A site that mixes acidic side chains, lysines and exposed nonpolar groups poses a chemical puzzle: a binder must pair charges of both signs while covering the greasy surface beside them. Here the site belongs to signal peptidase I from Actinomycetes, and the binder is a nanobody. All structures and binding outcomes are computer predictions, not measurements.

Target sequence: MSINPALGKFKPKTQAAILVGLRVGVRIARRFLSRYGTVAVSGASMAPTLNDGDWVVVKWKPRRKKLEVGNIVVIEKDDQPGIQYIKRITKIEKKRFWVEGDNTEPSIDSRSWGFLTRKEIIGKYLFRYWKSKKF

Starting nanobody: DVQLQESGGGLVQAGGSLRLSCAASGSISSFDRMGWWRQAPGKEREFVARIFNDGDTRLADSVKGRFTISIDSAENTLALQMNRLKPEDTAVYYCFARGFNSYWGQGTQVTVSS

Predicted complex (target, then binder):
Amino acid sequence: MSINPALGKFKPKTQAAILVGLRVGVRIARRFLSRYGTVAVSGASMAPTLNDGDWVVVKWKPRRKKLEVGNIVVIEKDDQPGIQYIKRITKIEKKRFWVEGDNTEPSIDSRSWGFLTRKEIIGKYLFRYWKSKKF
Amino acid sequence: DVQLQESGGGLVQAGGSLRLSCAASGSISSFDRMGWWRQAPGKEREFVARIFNDGDTRLADSVKGRFTISIDSAENTLALQMNRLKPEDTAVYYCFARGFNSYWGQGTQVTVSS
Repeated sequence: MSINPALGKFKPKTQAAILVGLRVGVRIARRFLSRYGTVAVSGASMAPTLNDGDWVVVKWKPRRKKLEVGNIVVIEKDDQPGIQYIKRITKIEKKRFWVEGDNTEPSIDSRSWGFLTRKEIIGKYLFRYWKSKKF
Repeated sequence: DVQLQESGGGLVQAGGSLRLSCAASGSISSFDRMGWWRQAPGKEREFVARIFNDGDTRLADSVKGRFTISIDSAENTLALQMNRLKPEDTAVYYCFARGFNSYWGQGTQVTVSS
């Protein structure tokens, strides 16, 4: 299996913040931080908003009420568990989500997949904390 | 800090059966989805099966009717029952689980001889 070691890896700044906490505060911080992760962006589908090699912070299992048009989300399709995509929500209908890449070049997204279910939205992008040196 | 460990792999004749297990160091009820992927030498990883915490399952077309995925709550394990094995099923099988984060096992070798 070729597991990208960048998935689940924290850049030094995030790891340092976790290590500085008090013993009790460290346990509380670890439980709180378990809802957050880091993801390396791969590919060009979100360019120029997010570029290949960027690192972002994601909140896992976002509440449905916190998902809005314009949000960038992490997707794990029902028929491709373990493979993640990052795309922007461009339309929401009831409990269904339409997502597209920001890149003007065509990408594999809802234009091919159709609407996604809530279970297929596994995370919500918060911010980029590491910018690829290639851009 | 969850760890996943696969077991039950081995050598088996075509047409035979194996049952793979994936043990979690924490409660598997904390995951909302679990599954199996496999990778044959020189090939890309391939989805095999997944199960949601509500019991809903999906299997790859290549294994439908032959493989069954299940959760054993008493044993705190995910299982993959593999029947009517073919040489094409030869691969390293990896357990996957997701709660807030995702976790992968180290893999177990399955070899099906003709």

Numbering runs sequentially along each chain, not by an antibody scheme, and residues are the nanobody's unless marked as the target's. At the start, Arg33 forms a salt bridge with target Glu76, Arg50 and Arg58 with target Asp78, and Asp54 with target Lys119. Framework Trp37 and Phe47 rest against target Pro81. Each design is made from, and compared with, the best so far, called the working design.

Problem: What happens on changing aspartate 56 to asparagine, arginine 58 to lysine and asparagine 101 to aspartate?

Solution: The design is computed to be unfavorable. Beforehand, Arg58 in CDR2 pairs with target Asp78, Asn101 in CDR3 grazes target Ser34, Tyr36 and Trp60, and Asp56 has no steady partner. The variant cannot be placed reliably, so the cause stays open.

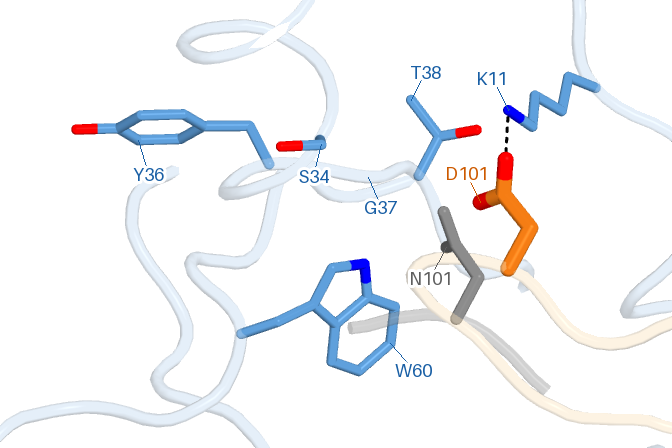
Asparagine 101 to aspartate, with the old side chain gray, the new one orange, and target residues including Ser34, Tyr36 and Trp60 blue. Dashes in these pictures mark polar contacts in a single prediction; some don't hold up in repeat predictions, and the text doesn't count them.

Problem: How do arginine 33 to glutamine, phenylalanine 96 to tryptophan and phenylalanine 100 to leucine fare?

Solution: Together they are computed to be unfavorable, with no dependable pose. In CDR3, Phe96 originally touches target Gly82, and Phe100 covers target Ser34, Arg35, Trp60 and Lys61. Neutral glutamine cannot keep the CDR1 salt bridge to target Glu76, one possible cost.

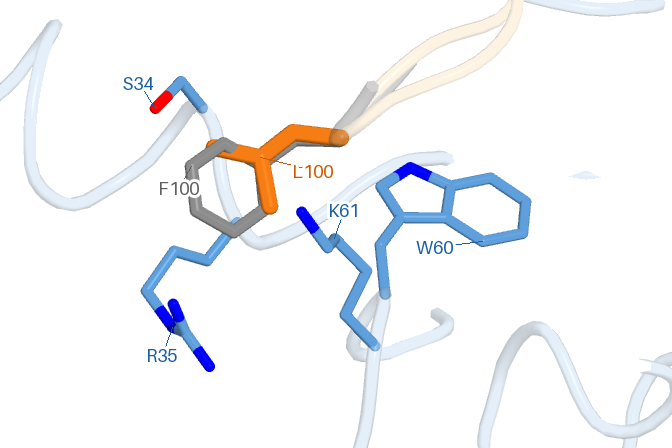
Phenylalanine 100 to leucine, overlaid on the earlier pose beside target Ser34, Arg35, Trp60 and Lys61.

Problem: What follows from asparagine 101 to tryptophan and serine 102 to phenylalanine?

Solution: This pair is computed to be strongly favorable and enters the working design. Trp101 lies against target Gln15 and Trp60, replacing glancing contacts, and Phe102 covers target Pro81 and Gly82, where serine had no steady partner. The pose shifts: Arg58 gains a salt bridge to target Asp79, while Arg33 and Asp54 lose theirs. Burying more nonpolar surface plausibly outweighs those losses.

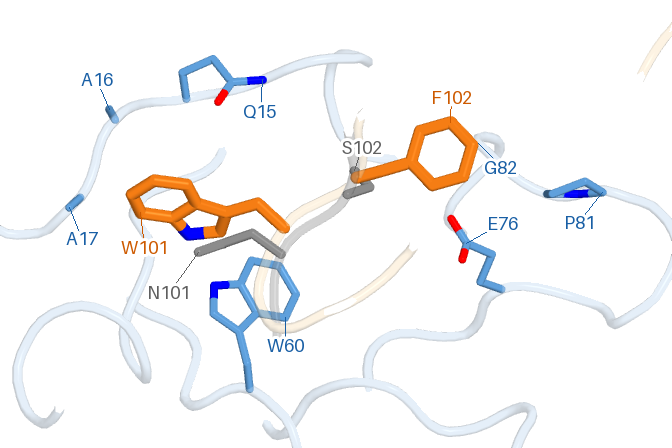
Asparagine 101 to tryptophan and serine 102 to phenylalanine, with target Gln15, Trp60, Pro81 and Gly82.

Problem: What do arginine 50 to lysine and phenylalanine 52 to tryptophan do in CDR2?

Solution: The computed effect is strongly unfavorable, and the pose becomes uncertain. Lysine may not reproduce arginine's bridge to target Asp78, or tryptophan may be too bulky where phenylalanine meets target Lys119.

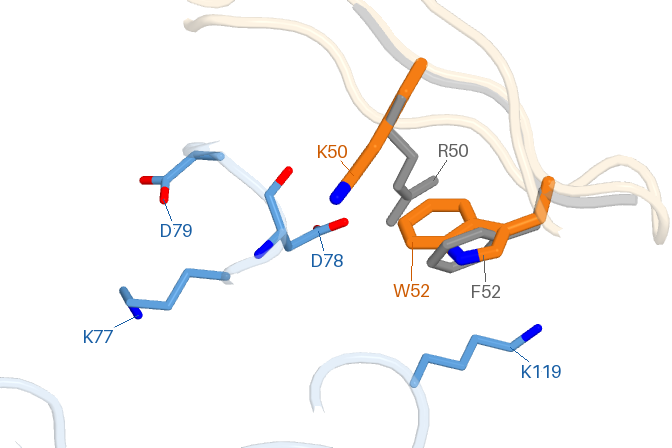
Arginine 50 to lysine and phenylalanine 52 to tryptophan, overlaid on the earlier pose near target Asp78 and Lys119.

Problem: What about serine 30 to threonine with arginine 98 to lysine?

Solution: These are computed to be strongly unfavorable, leaving no trustworthy placement. In the working design, Ser30 only brushes target Lys61, while Arg98 pairs with target Glu76. Lysine keeps the charge, so arginine's reach and forked tip may matter.

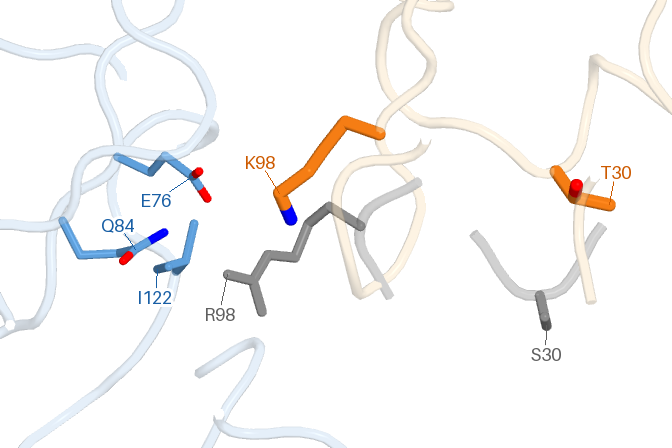
Serine 30 to threonine and arginine 98 to lysine, with target Glu76, Gln84 and Ile122.

Problem: How does serine 30 to glutamine combine with arginine 58 to lysine?

Solution: The result is computed to be about neutral, and the working design stands. Gln30 finds no steady partner, and Lys58 keeps the bridge to target Asp78 but loses target Asp79. In the shifted pose Asp54 regains target Lys119, perhaps compensating.

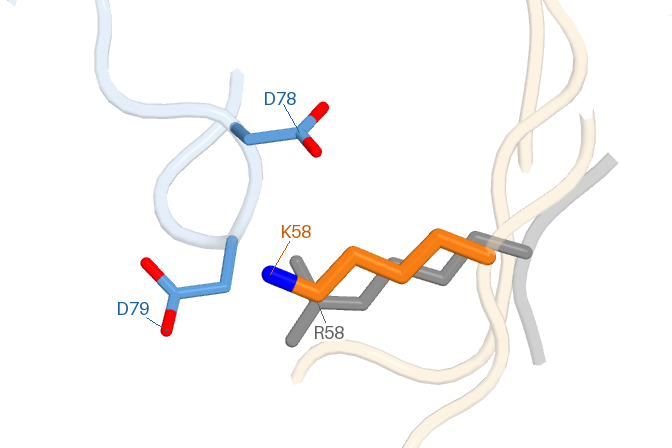
Arginine 58 to lysine, beside target Asp78 and Asp79.

Problem: What comes of phenylalanine 52 to leucine and phenylalanine 96 to leucine?

Solution: The design is computed to be strongly unfavorable. The original rings lean on target Lys119 and Pro81, respectively. Smaller leucines may cover those surfaces poorly, though there is no reliable pose to check.

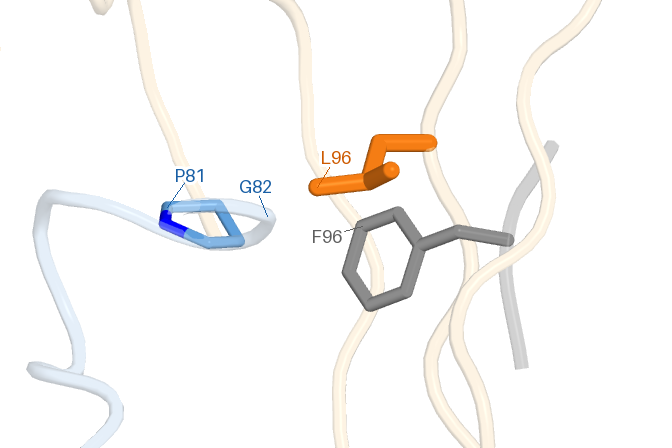
Phenylalanine 96 to leucine, near target Pro81 and Gly82.

Problem: What results from phenylalanine 52 to tyrosine, phenylalanine 100 to leucine and phenylalanine 102 to leucine?

Solution: The set is computed to be favorable, and all three join the working design. Tyr52 keeps the contact with target Lys119 and adds hydrogen bonds to target Asp78 and Thr117. Leu100 still covers target Ser34, Trp60 and Lys61, and Leu102 target Pro81, though each touches less than before. As the pose shifts, Arg33 recovers its bridge to target Glu76. The new hydroxyl plausibly suits this polar patch, but no single mutation can take the credit.

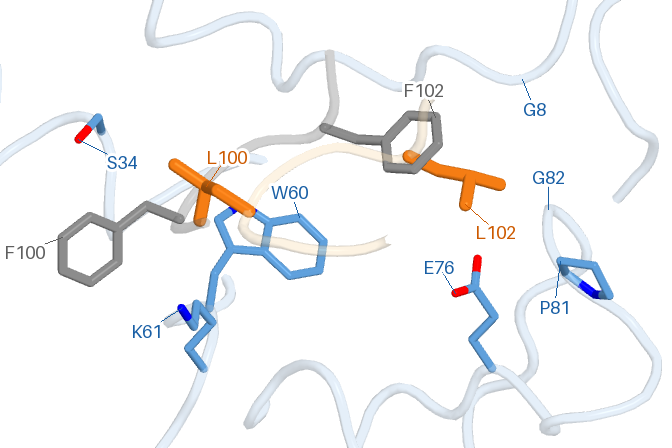
Phenylalanines 100 and 102 to leucine, with target Ser34, Trp60, Lys61 and Pro81.

Problem: How do phenylalanine 96 to aspartate and glycine 99 to arginine turn out?

Solution: They are computed to be strongly unfavorable, with the pose unresolved. Aspartate puts a charge where a ring meets target Pro81. Arginine replaces a glycine that skims target Lys61, so repulsion may also contribute.

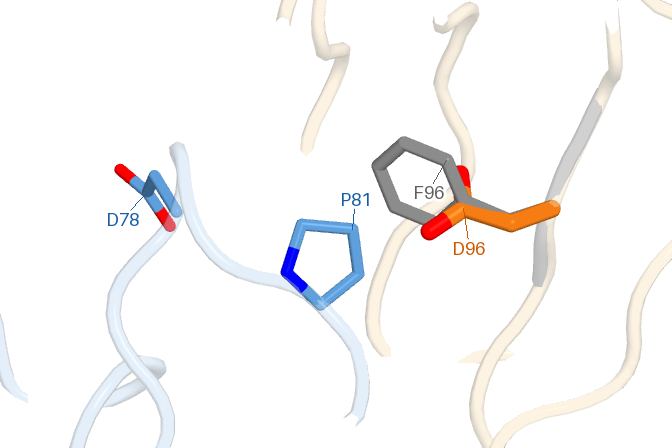
Phenylalanine 96 to aspartate, overlaid on the earlier pose near target Asp78 and Pro81.

Problem: What is the effect of arginine 50 to alanine with leucine 100 to isoleucine?

Solution: It is computed to be strongly unfavorable, and no clear pose emerges. Alanine cannot form the salt bridge to target Asp78, a likely cost. Isoleucine branches closer to the backbone than leucine and may also fit differently against target Trp60.

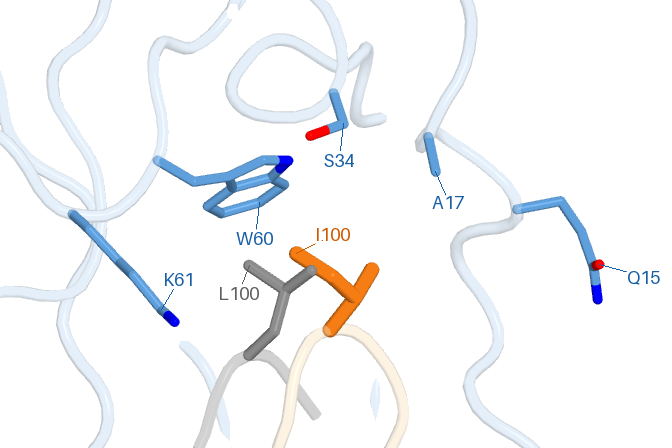
Leucine 100 to isoleucine, beside target Ser34, Trp60 and Lys61.

Problem: What about aspartate 32 to serine, phenylalanine 96 to tyrosine and glycine 99 to tyrosine?

Solution: This combination is computed to be unfavorable. Asp32 in CDR1 bridges target Lys61 and Lys119, which serine hardly reaches. Tyr96 stays on target Pro81 and Tyr99 settles against target Lys61, suggesting that the added packing does not repay the lost charge pairs.

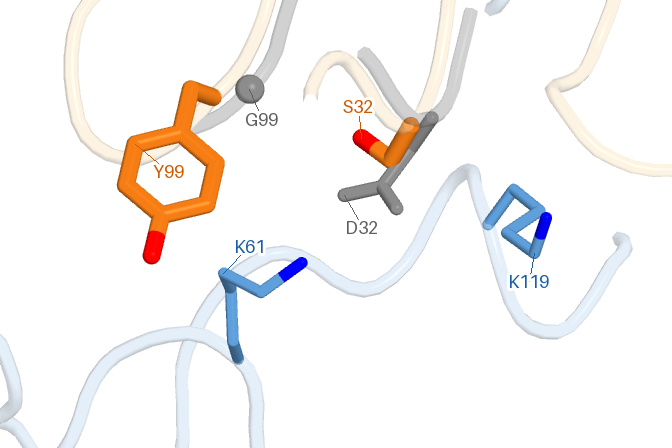
Aspartate 32 to serine and glycine 99 to tyrosine, with target Lys61 and Lys119.

Problem: What follows from aspartate 32 to glutamate, arginine 33 to asparagine and tryptophan 101 to asparagine?

Solution: The computed outcome is strongly unfavorable, without a credible pose. In the working design, Arg33 bridges target Glu76 and Asp78 and hydrogen bonds to the backbone of target Glu76 and Lys77. Short, neutral asparagine probably cannot substitute. Trp101 has no steady contact by now, while lengthening Asp32 may disturb its lysine pairs.

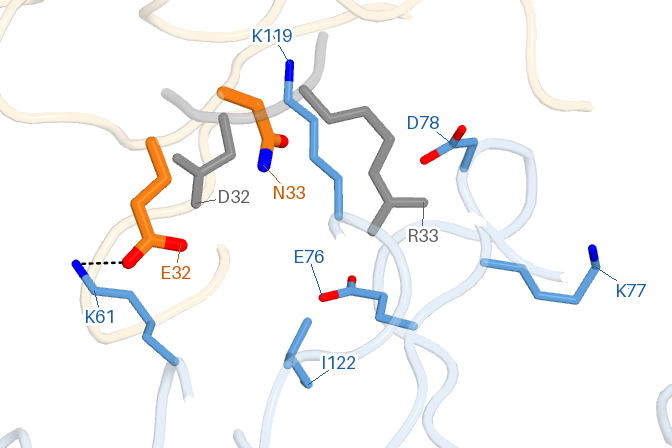
Aspartate 32 to glutamate and arginine 33 to asparagine, with target Lys61, Glu76, Asp78 and Lys119.

Problem: How do arginine 33 to tyrosine, tyrosine 52 to phenylalanine and leucine 102 to tryptophan fare?

Solution: Jointly they are computed to be strongly unfavorable, and the new contacts are uncertain. Both the charge and the hydroxyl that engage target Asp78 from positions 33 and 52 disappear. Tryptophan may also crowd target Pro81.

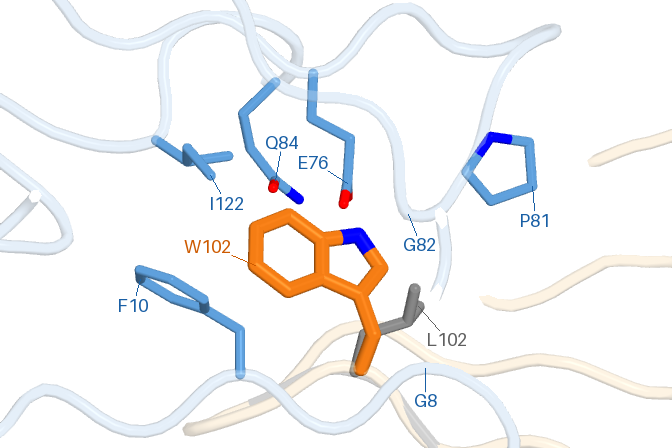
Leucine 102 to tryptophan, overlaid on the earlier pose near target Glu76, Pro81 and Gly82.

Problem: What happens with tyrosine 52 to valine and leucine 100 to asparagine?

Solution: The pair is computed to be strongly unfavorable and gives no settled pose. Valine lacks the ring and hydroxyl that meet target Asp78, Thr117 and Lys119. Polar asparagine probably suits target Trp60 less well than leucine does.

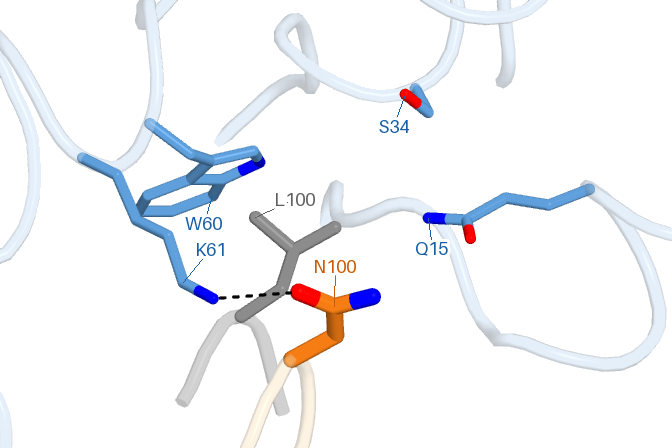
Leucine 100 to asparagine, beside target Ser34, Trp60 and Lys61.

Problem: What comes of arginine 33 to valine with leucine 102 to phenylalanine?

Solution: This design is computed to be strongly unfavorable, its placement doubtful. Phenylalanine 102 sits on target Pro81 in an earlier working design, so suspicion falls mainly on losing Arg33's bonds to the target's acidic loop.

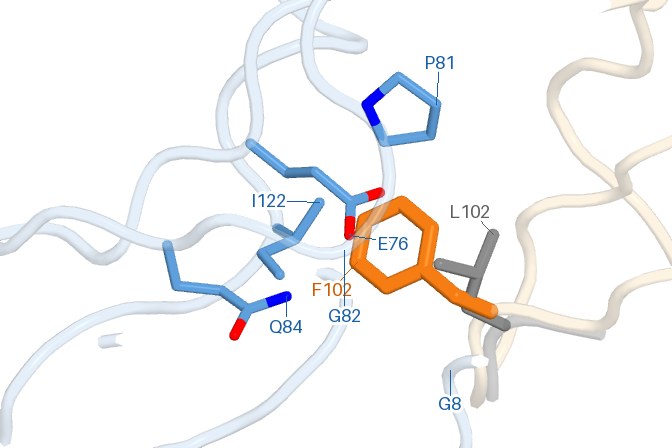
Leucine 102 to phenylalanine, overlaid on the earlier pose near target Pro81 and Gly82.

Problem: What results from tyrosine 52 to methionine, asparagine 53 to serine and arginine 98 to tyrosine?

Solution: The mutations are computed to be strongly unfavorable. They remove the Tyr52 hydroxyl, the Asn53 amide beside its hydrogen-bond partner, target Lys119, and the charge paired with target Glu76. Without a reliable pose, their contributions remain unclear.

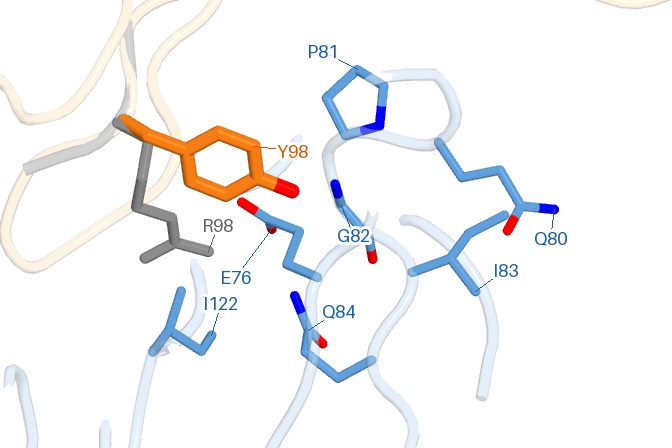
Arginine 98 to tyrosine, overlaid on the earlier pose near target Glu76, Gln84 and Ile122.

Problem: How do aspartate 32 to glutamate, phenylalanine 96 to tryptophan and leucine 102 to alanine turn out?

Solution: The computed effect is unfavorable. Glu32 still touches target Lys61 but trades both lysine bridges for one to target Arg118. Trp96 remains on target Pro81, which Ala102 no longer reaches, and framework Arg45 loses its hydrogen bond to that proline's backbone. Any of these losses could contribute.

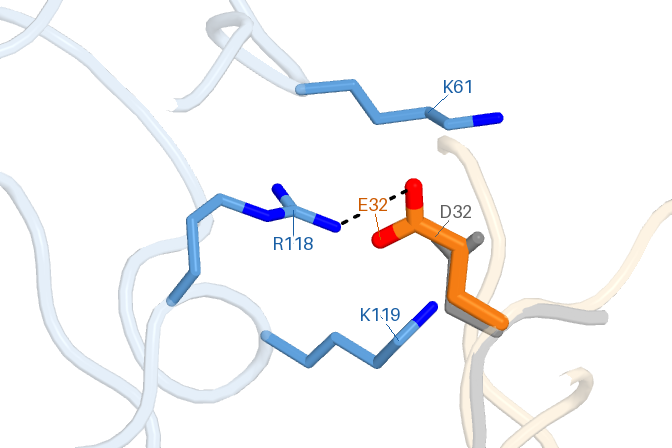
Aspartate 32 to glutamate, with target Lys61, Arg118 and Lys119.

The best design overall carries phenylalanine 52 to tyrosine, phenylalanine 100 to leucine, asparagine 101 to tryptophan and serine 102 to leucine. It is computed to be far more favorable than the start, with a confidently predicted interface.

Final nanobody: DVQLQESGGGLVQAGGSLRLSCAASGSISSFDRMGWWRQAPGKEREFVARIYNDGDTRLADSVKGRFTISIDSAENTLALQMNRLKPEDTAVYYCFARGLWLYWGQGTQVTVSS

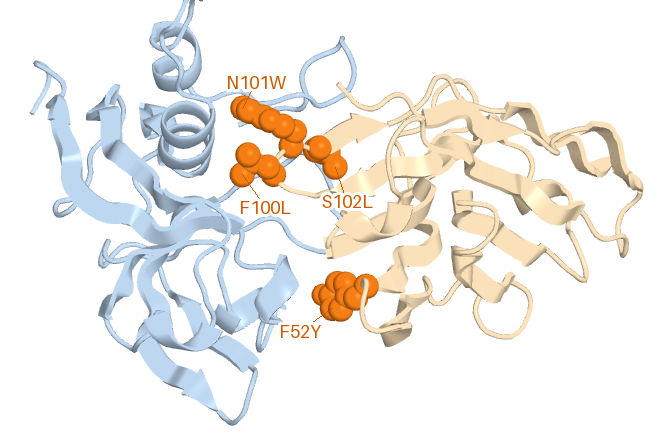
The final complex, with the target pale blue, the nanobody pale orange and side chains that differ from the start as orange spheres.

For this target, the predictions favor arginines at 33, 50 and 98 facing target Glu76 and Asp78, while position 58 appears to accept lysine too. They favor aspartate at 32 between target Lys61 and Lys119, and tyrosine at 52, where it both packs and hydrogen bonds. Nonpolar groups complete the interface: Trp37, Phe96 and Leu102 around target Pro81, and Leu100 against target Trp60. Trp101 arrives with the large gain but ends without a steady contact, so its role is uncertain.

Because every design changes several residues, these preferences are inferences. The predictions argue against replacing the three key arginines, altering Asp32, removing the ring at 52, or putting small or polar side chains where the nanobody covers target Pro81 and Trp60.